A nanobody against a Hoyosella thiamine-binding protein domain

The starting design was a 120-residue nanobody that sat against helices and loops of its target, a thiamine-binding protein domain-containing protein from Hoyosella, using all three CDR loops and part of its framework. The structures and binding outcomes described here were all predicted by computer, not measured.

Target sequence: MLLAFSVSPAAGDDSGSVSAAVAAAIRVVRESGLPHETTAMFTTIEGEWDEVMAVVKRACDAVGQYSSRTSLVLKADIRPGFTGQLQAKVERVESLLSDSPDQ

Starting design: DVQLVESGGGLVQPGGSLRLSCAASGDIFSIKRDGWYRQAPGKQRELVATIYSTGRINYADSVKGRFTISRDNAKNTVYLQMNSLRPEDTAVYYCNAFITLSSGDLDFYWGQGTLVTVSS

Computed backbone of the complex, before any changes:
């Protein structure tokens, strides 16, 4: 499955605390070993249901060290038997862009 | 509570072969996924291969047809057979596993790594 999520502290008044909380969540994703990509608004991970949801839960727990309330938004594309979808999407876009003669 | 130990790294000539092993020990109920990762000097760690408890296997494009992942469930050991080795395969190889503990908890574990050097 592909899952894009955003987790942040919902209760806090320290802007430095918000950045530290988000960094802690991204570290959880990196330490899982799952294929991932982080954009400005979302982190996308690829894996099986149980391993993806374990990472999401740990990311929420990490943010919870910085706030008593945690906000989670996620979207999942659940496609049984499909893998390498994160890498395949990147390669397809790069192939389309490489048709451009701007080099 | 869980320990992963890699072995089988070393120095090999281009075109040679090595077999890596990763043995898991400790408070393990089941292993849901094993993976091999590698990190070359000055590069980010990258996925090499994964094998799931269902038998599903994935490879990085750079190693397809040269590397084979397998596991021995009785020994809680995952293997990476590396054939037709190239200088660009030089890296520290890490195993990673997604494990259900006897408590029912789910977590990811890393080994400490084994060095593979492919050089003339």
């Amino acid at each position: 499955m592909l899952l894009a999520f955003s987790v942040s502290p919902a209760a806090g008044d320290d802007s430095g605390s918000v950045s530290a909380a988000v960094a802690a969540a991204i570290r959880v994703v990196r330490e899982s070993g799952l294929p991932h990509e982080t954009t400005a608004m979302f982190t996308t991970i690829e894996g099986e249901w149980d391993e993806v949801m374990a990472v999401v839960k740990r990311a929420c727990d990490a943010v919870g060290q910085y706030s008593s309330r945690t906000s989670l938004v996620l979207k999942a594309d659940i496609r049984p038997g499909f893998t390498g979808q994160l890498q395949a999407k990147v390669e397809r876009v790069e192939s389309l862009l490489s048709d451009s003669p701007d080099q | 509570d869980v320990q992963l130990v890699e072995s089988g790294g070393g120095l090999v000539q281009p075109g040679g072969s090595l077999r890596l092993s990763c043995a898991a020990s400790g408070d393990i109920f089941s292993i849901k996924r094993d993976g091999w990762y590698r990190q070359a000097p000055g590069k980010q760690r990258e996925l090499v291969a994964t094998i799931y408890s269902t038998g599903r296997i994935n490879y990085a494009d750079s190693v397809k047809g040269r590397f084979t992942i397998s596991r021995d469930n009785a020994k809680n050991t995952v293997y990476l057979q590396m054939n037709s080795l190239r200088p660009e395969d030089t890296a520290v190889y890490y195993c990673n596993a997604f494990i259900t503990l006897s408590s029912g908890d789910l977590d990811f574990y890393w080994g400490q790594g084994t060095l593979v050097t492919v050089s003339s």

Residues are numbered sequentially along each chain, not by an antibody scheme. The binder's K32, R33 and R56 formed salt bridges with the target's D50, E51 and E48, respectively, and its D107 paired with target R58. In CDR3, F98 and F108 lay against the target helix bearing E51, while framework residues Y37 and W110 hydrogen-bonded to the target backbone at G33 and E31.

Round 1 made the edit F108K in CDR3, and this binder was predicted to underperform the starting design by a wide margin. The phenylalanine had rested against target S32, L34, E51 and V55; with lysine, the nanobody could not be placed reliably. A charged tip probably suited this partly hydrophobic patch poorly, despite the acid nearby.

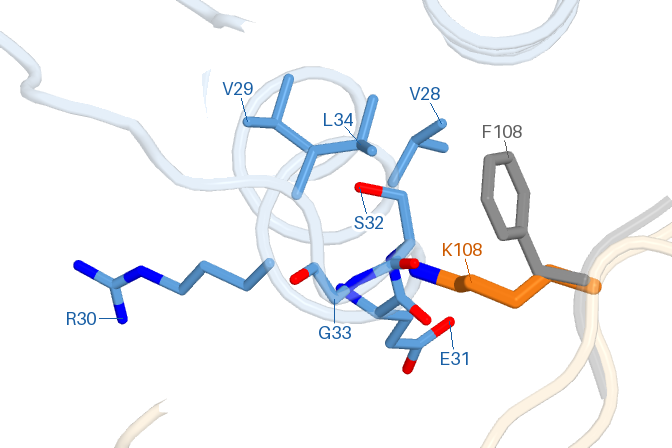
F108K laid onto the earlier pose near target V28, S32 and L34, with the old side chain gray, the new one orange and target residues blue. Throughout, dashed lines are the polar contacts of just the one model drawn; the description keeps to bonds found in a majority of the models.

Round 2 tried F98I, also in CDR3. Modelled with the target, the variant appeared a much weaker binder. F98 had covered target D50, E51 and A54, and no dependable binding arrangement emerged without it. Isoleucine is hydrophobic too, so the ring's reach and flat shape may have been what counted.

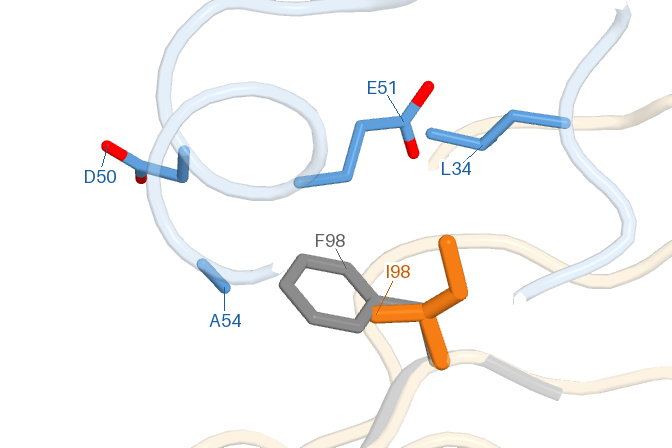
F98I beside target L34, D50, E51 and A54.

Once F108W was made in round 3, the binder was expected to grip more tightly than the starting design. Tryptophan kept the contacts with target S32 and V55, exchanged L34 and E51 for V28, E31 and R58, and hydrogen-bonded to the E31 backbone. Its larger ring and NH donor plausibly suited a hydrophobic patch edged by backbone carbonyls. Elsewhere, binder R33 lost its salt bridge and lay against target L34 and E51. This design became the running best.

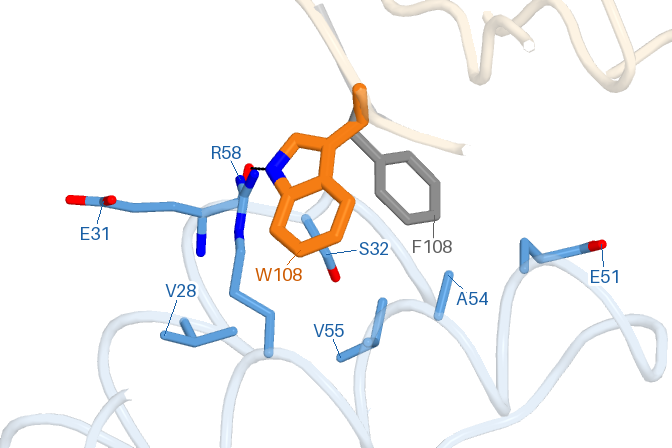
F108W among target V28, E31, S32, V55 and R58.

In predicted binding, round 4's CDR1 edit K32R was a step backward from the running best. Lysine had both leaned on target D50 and formed a salt bridge with it, whereas arginine kept only the bridge. Binder R33 regained its bridge to target E51 but lost its close fit there, suggesting that charge pairing did not make up for looser packing.

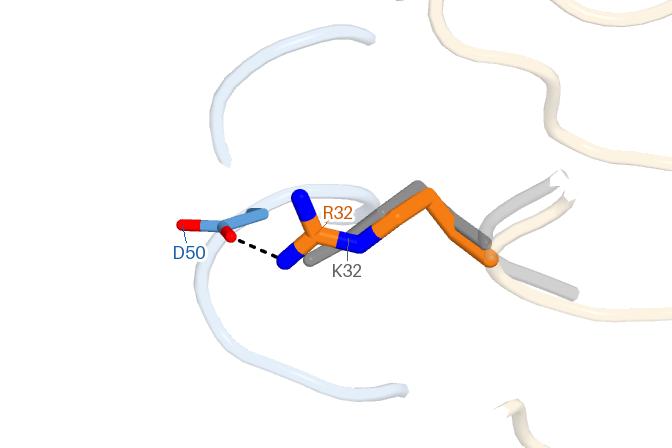
K32R next to target D50.

The binder with the CDR2 edit R56M, in round 5, was predicted to fall far short of the running best. Arginine had paired with target E48 and lain along G81 and T83, while the methionine variant had no trustworthy placement. Methionine is long but uncharged, which points to the lost salt bridge as a likely cause.

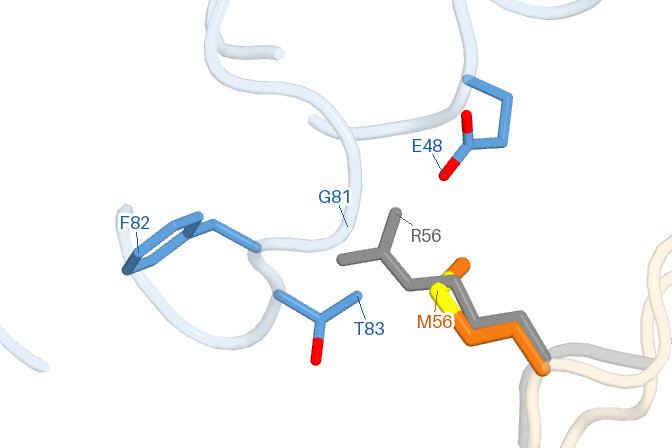
R56M near target E48, G81, F82 and T83.

Round 6 introduced Y52R in CDR2, and the modelled variant seemed no different as a binder. Tyrosine had pressed against target E48 and E51; arginine stayed against E48 and formed salt bridges with both. The cost of stripping water from these charges may have cancelled the gain. The edit was not kept.

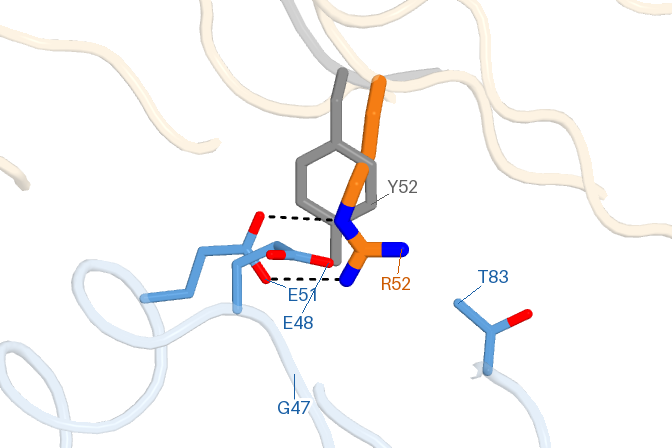
Y52R with target G47, E48, E51 and T83.

With N96L and W108F made together in CDR3 in round 7, the binder was expected to hold the target more loosely than the running best. N96 had hydrogen-bonded to the backbone of target S32, whereas leucine only grazed E31 and S32. Phenylalanine touched the same residues as tryptophan but replaced the hydrogen bond to target E31 with one from its own backbone to R58, and the nanobody shifted. Either edit could have been responsible.

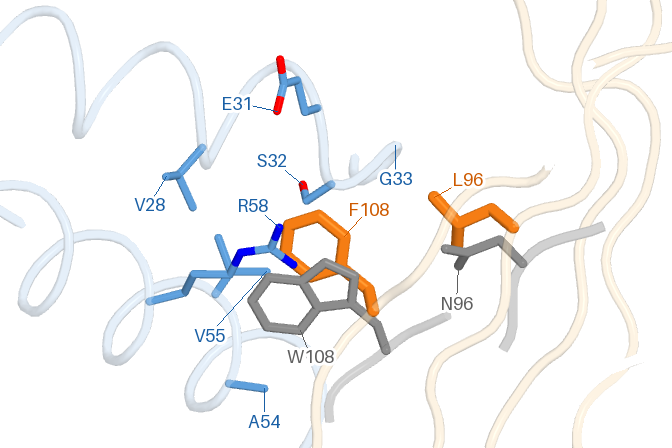
W108F and N96L near target V28, E31, S32, V55 and R58.

For computed binding, W108Q in round 8 was a large step backward. Tryptophan's contacts around target V28, V55 and R58 gave way to a complex with no well-defined arrangement. Glutamine can also donate a hydrogen bond, so this result, like that for lysine, suggested a need for a broad hydrophobic face.

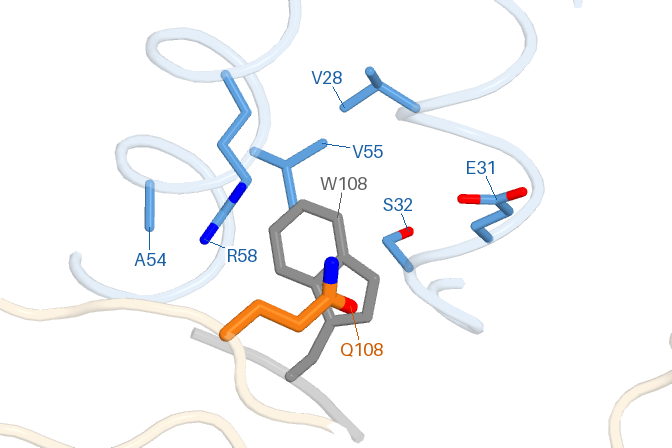
W108Q among target V28, E31, S32, V55 and R58.

Round 9 combined N58R in CDR2 with F98I, and this binder was predicted to underperform the running best badly. Binder position 58 left its hydrogen bond with target T83 to touch P35 and pair with E46. F98 had by now spanned target S32, L34, E51 and V55, but isoleucine reached only E51. Round 2 made F98I the likelier cause, although N58R was never tested alone.

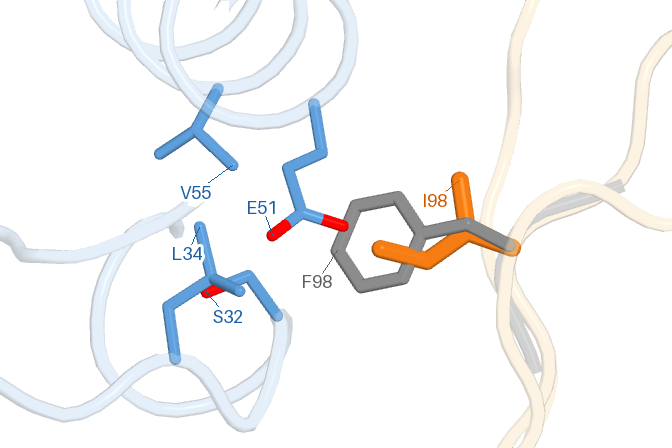
F98I facing target S32, L34, E51 and V55.

In round 10, the Y52W variant appeared a weaker binder when modelled with the target. Tryptophan stayed against target E48 and hydrogen-bonded to E51 instead of resting on it. Binder R56 and N58 lost packing against target G81 and T83, respectively, so the bulkier ring may have disturbed its CDR2 neighbours.

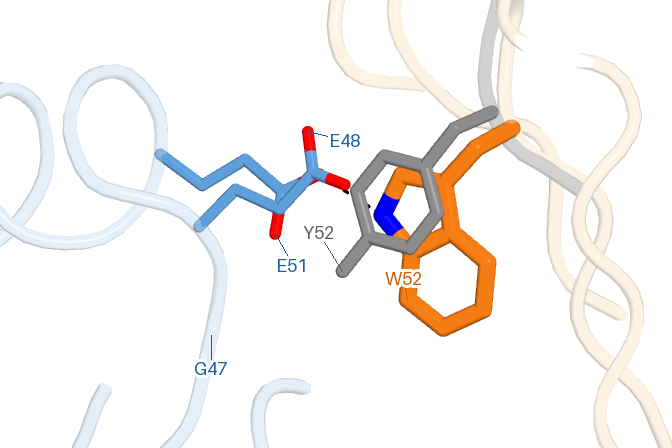
Y52W beside target G47, E48 and E51.

After R56Y in round 11, the binder was expected to grip more loosely than the running best. Tyrosine lay against target T83 and hydrogen-bonded to it, but the E48 salt bridge and G81 contact were gone. As with methionine, a neutral side chain seemed a poor substitute for the positive charge.

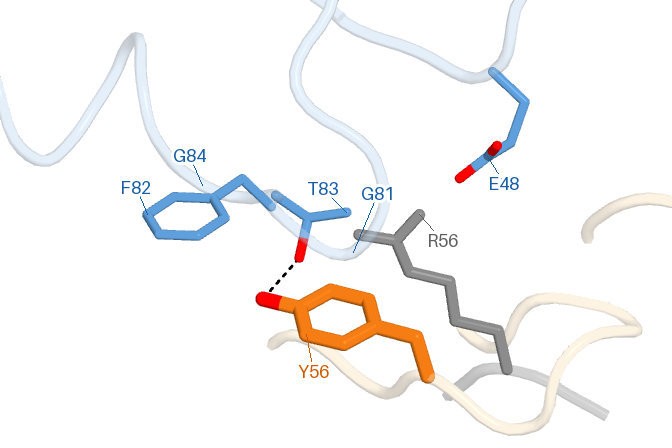
R56Y near target E48, G81, T83 and G84.

Round 12's CDR3 edit, L106I, was an improvement in predicted binding. Both side chains sat against target D50 and A54, so the contacts did not explain the gain. The edit joined F108W in the running best.

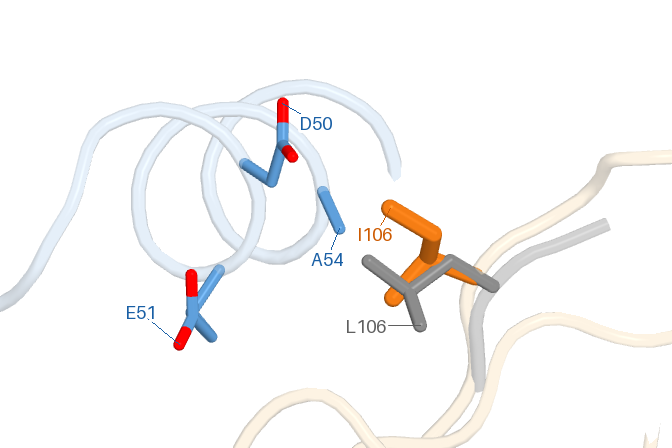
L106I with target D50, E51 and A54.

The binder with D34N in CDR1 and N58Y, in round 13, was predicted to outbind the running best. Binder position 34 made no consistent target contact before or after. Tyrosine gave up asparagine's hydrogen bond to target T83 but spread across T83, G84 and Q87, and binder T54 newly touched and hydrogen-bonded to target E48. The ring's wider coverage may have helped, as may removing a negative charge from a binder facing an acidic surface. The effects were not separated, and both edits were carried forward.

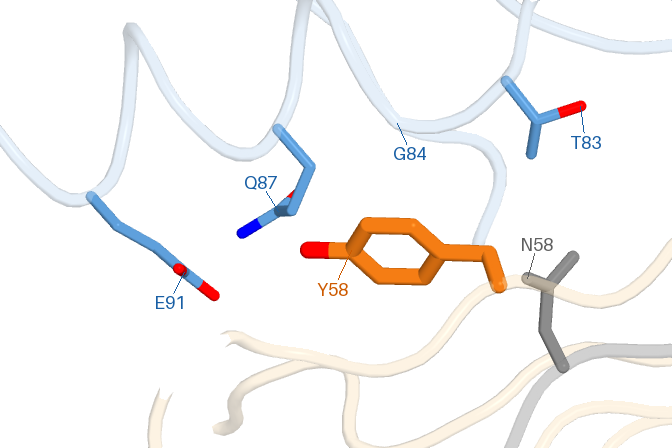
N58Y alongside target T83, G84, Q87 and E91.

Round 14 paired K32R with D107E in CDR3, and the modelled variant seemed to bind about as well as the running best. Arginine kept lysine's salt bridge to target D50 and added another to E51, while binder R33 lost its packing there. Glutamate paired with target R58 just as aspartate had. Both edits conserved charge, which may explain the even result, and neither was kept.

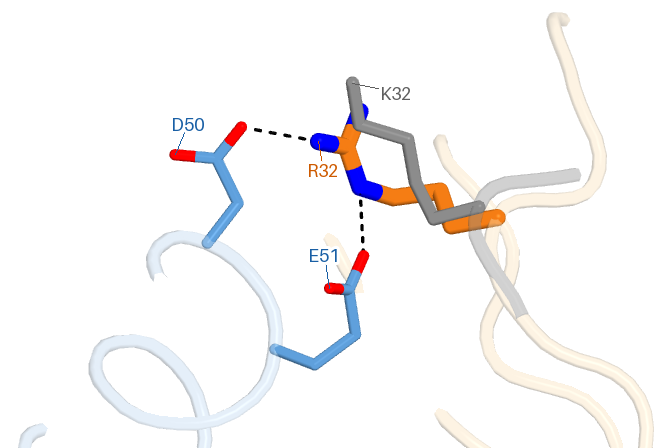
K32R facing target D50 and E51.

With K32R alone in round 15, the binder was expected to grip about as tightly as the running best, which stayed unchanged. Arginine again bridged to target D50 and E51, perhaps offset by packing lost at binder R33, Y52 and T54. The same edit had been unfavorable in round 4, so its effect appeared to depend on the surrounding design.

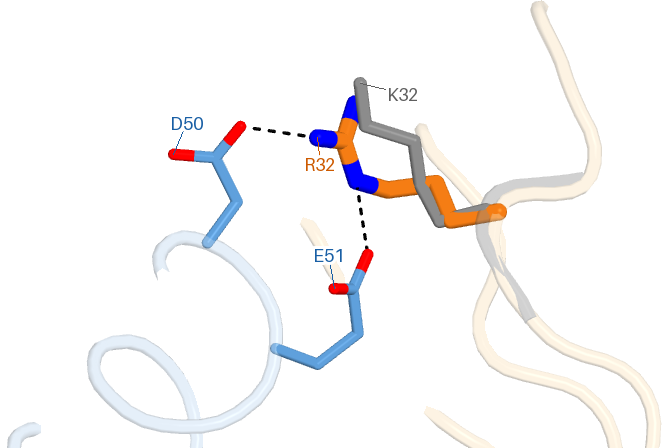
K32R with target D50 and E51.

In computed binding, round 16's I106T was a major step backward. Isoleucine's contacts with target D50 and A54 disappeared, and threonine offered only a hydrogen bond from its backbone to target R58. Binder K32 and R33 also lost packing, although other contacts formed. The smaller, more polar side chain probably covered the helix surface less well.

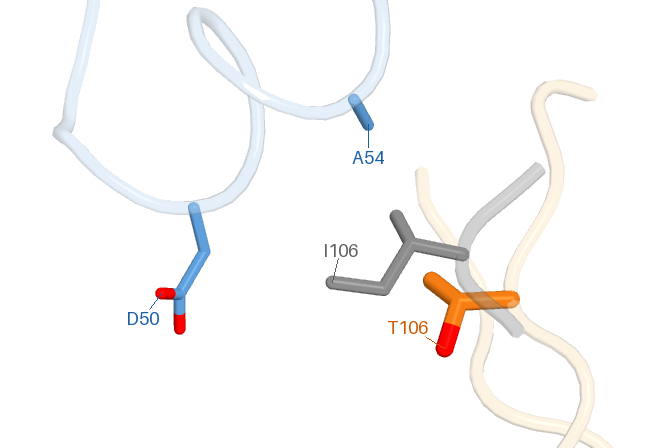
I106T beside target D50 and A54.

The binder with N96K, in round 17, was predicted to trail far behind the running best. Asparagine had hydrogen-bonded to the backbone of target S32, and with lysine no convincing complex was found. Lysine may have been too long for the space, or its charge too costly to bury.

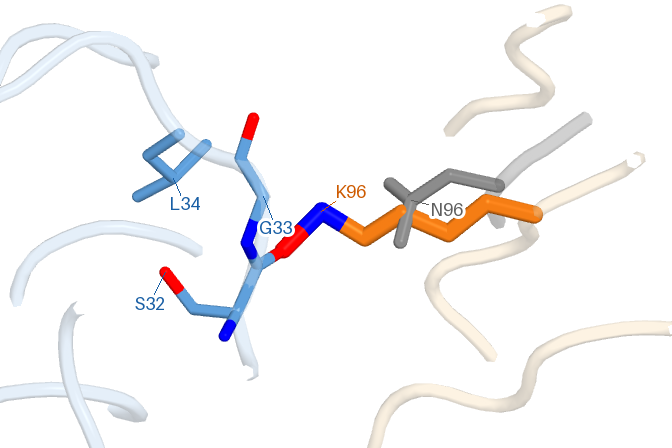
N96K near target S32, G33 and L34.

Round 18 combined Y52K with R56S, and the modelled variant appeared a weaker binder. Lysine formed a salt bridge with target E48 but lacked tyrosine's contacts with G47 and E51. Serine, replacing an arginine that had reached target E48 and T83, made no lasting contact, and binder T54 also let go of E48. Moving the positive charge apparently did not replace what was lost, though neither edit could be blamed alone.

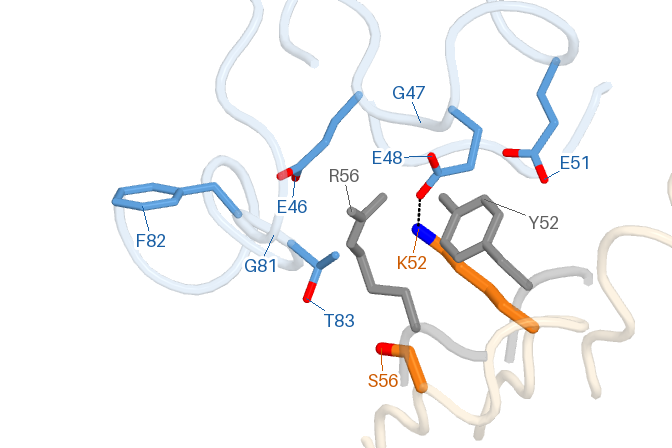
Y52K and R56S near target G47, E48, E51 and T83.

The best design overall was that of round 13, carrying D34N, N58Y, L106I and F108W. It was predicted to bind far better than the starting design, with moderate confidence in its modelled interface.

Final design: DVQLVESGGGLVQPGGSLRLSCAASGDIFSIKRNGWYRQAPGKQRELVATIYSTGRIYYADSVKGRFTISRDNAKNTVYLQMNSLRPEDTAVYYCNAFITLSSGDIDWYWGQGTLVTVSS

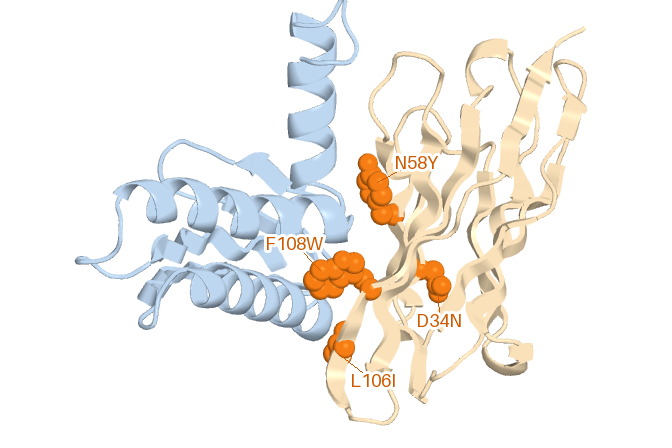
The whole final complex, with the target pale blue, the binder pale orange and the side chains changed by D34N, N58Y, L106I and F108W as orange spheres.

The predictions favored a CDR3 that laid aromatic rings on the target's patch around V28, S32, L34 and V55: phenylalanine at binder position 98, and tryptophan at 108, where it also bonded to the target's E31 backbone. They favored isoleucine at binder 106 against target D50 and A54, and asparagine at binder 96 for the target's S32 backbone. Either acid at binder 107 paired with target R58.

Along the target's acidic E48, D50 and E51, the favored binder kept lysine at 32, arginine at 56 and tyrosine at 52, where arginine did about as well. Tyrosine at binder 58, over target T83, G84 and Q87, was favored together with asparagine at binder 34. The binder changes to avoid, on these predictions, were lysine or glutamine at 108, isoleucine at 98, threonine at 106, lysine at 96, tryptophan at 52 and a neutral residue at 56. Extra salt bridges brought no predicted gain when packing was lost alongside them.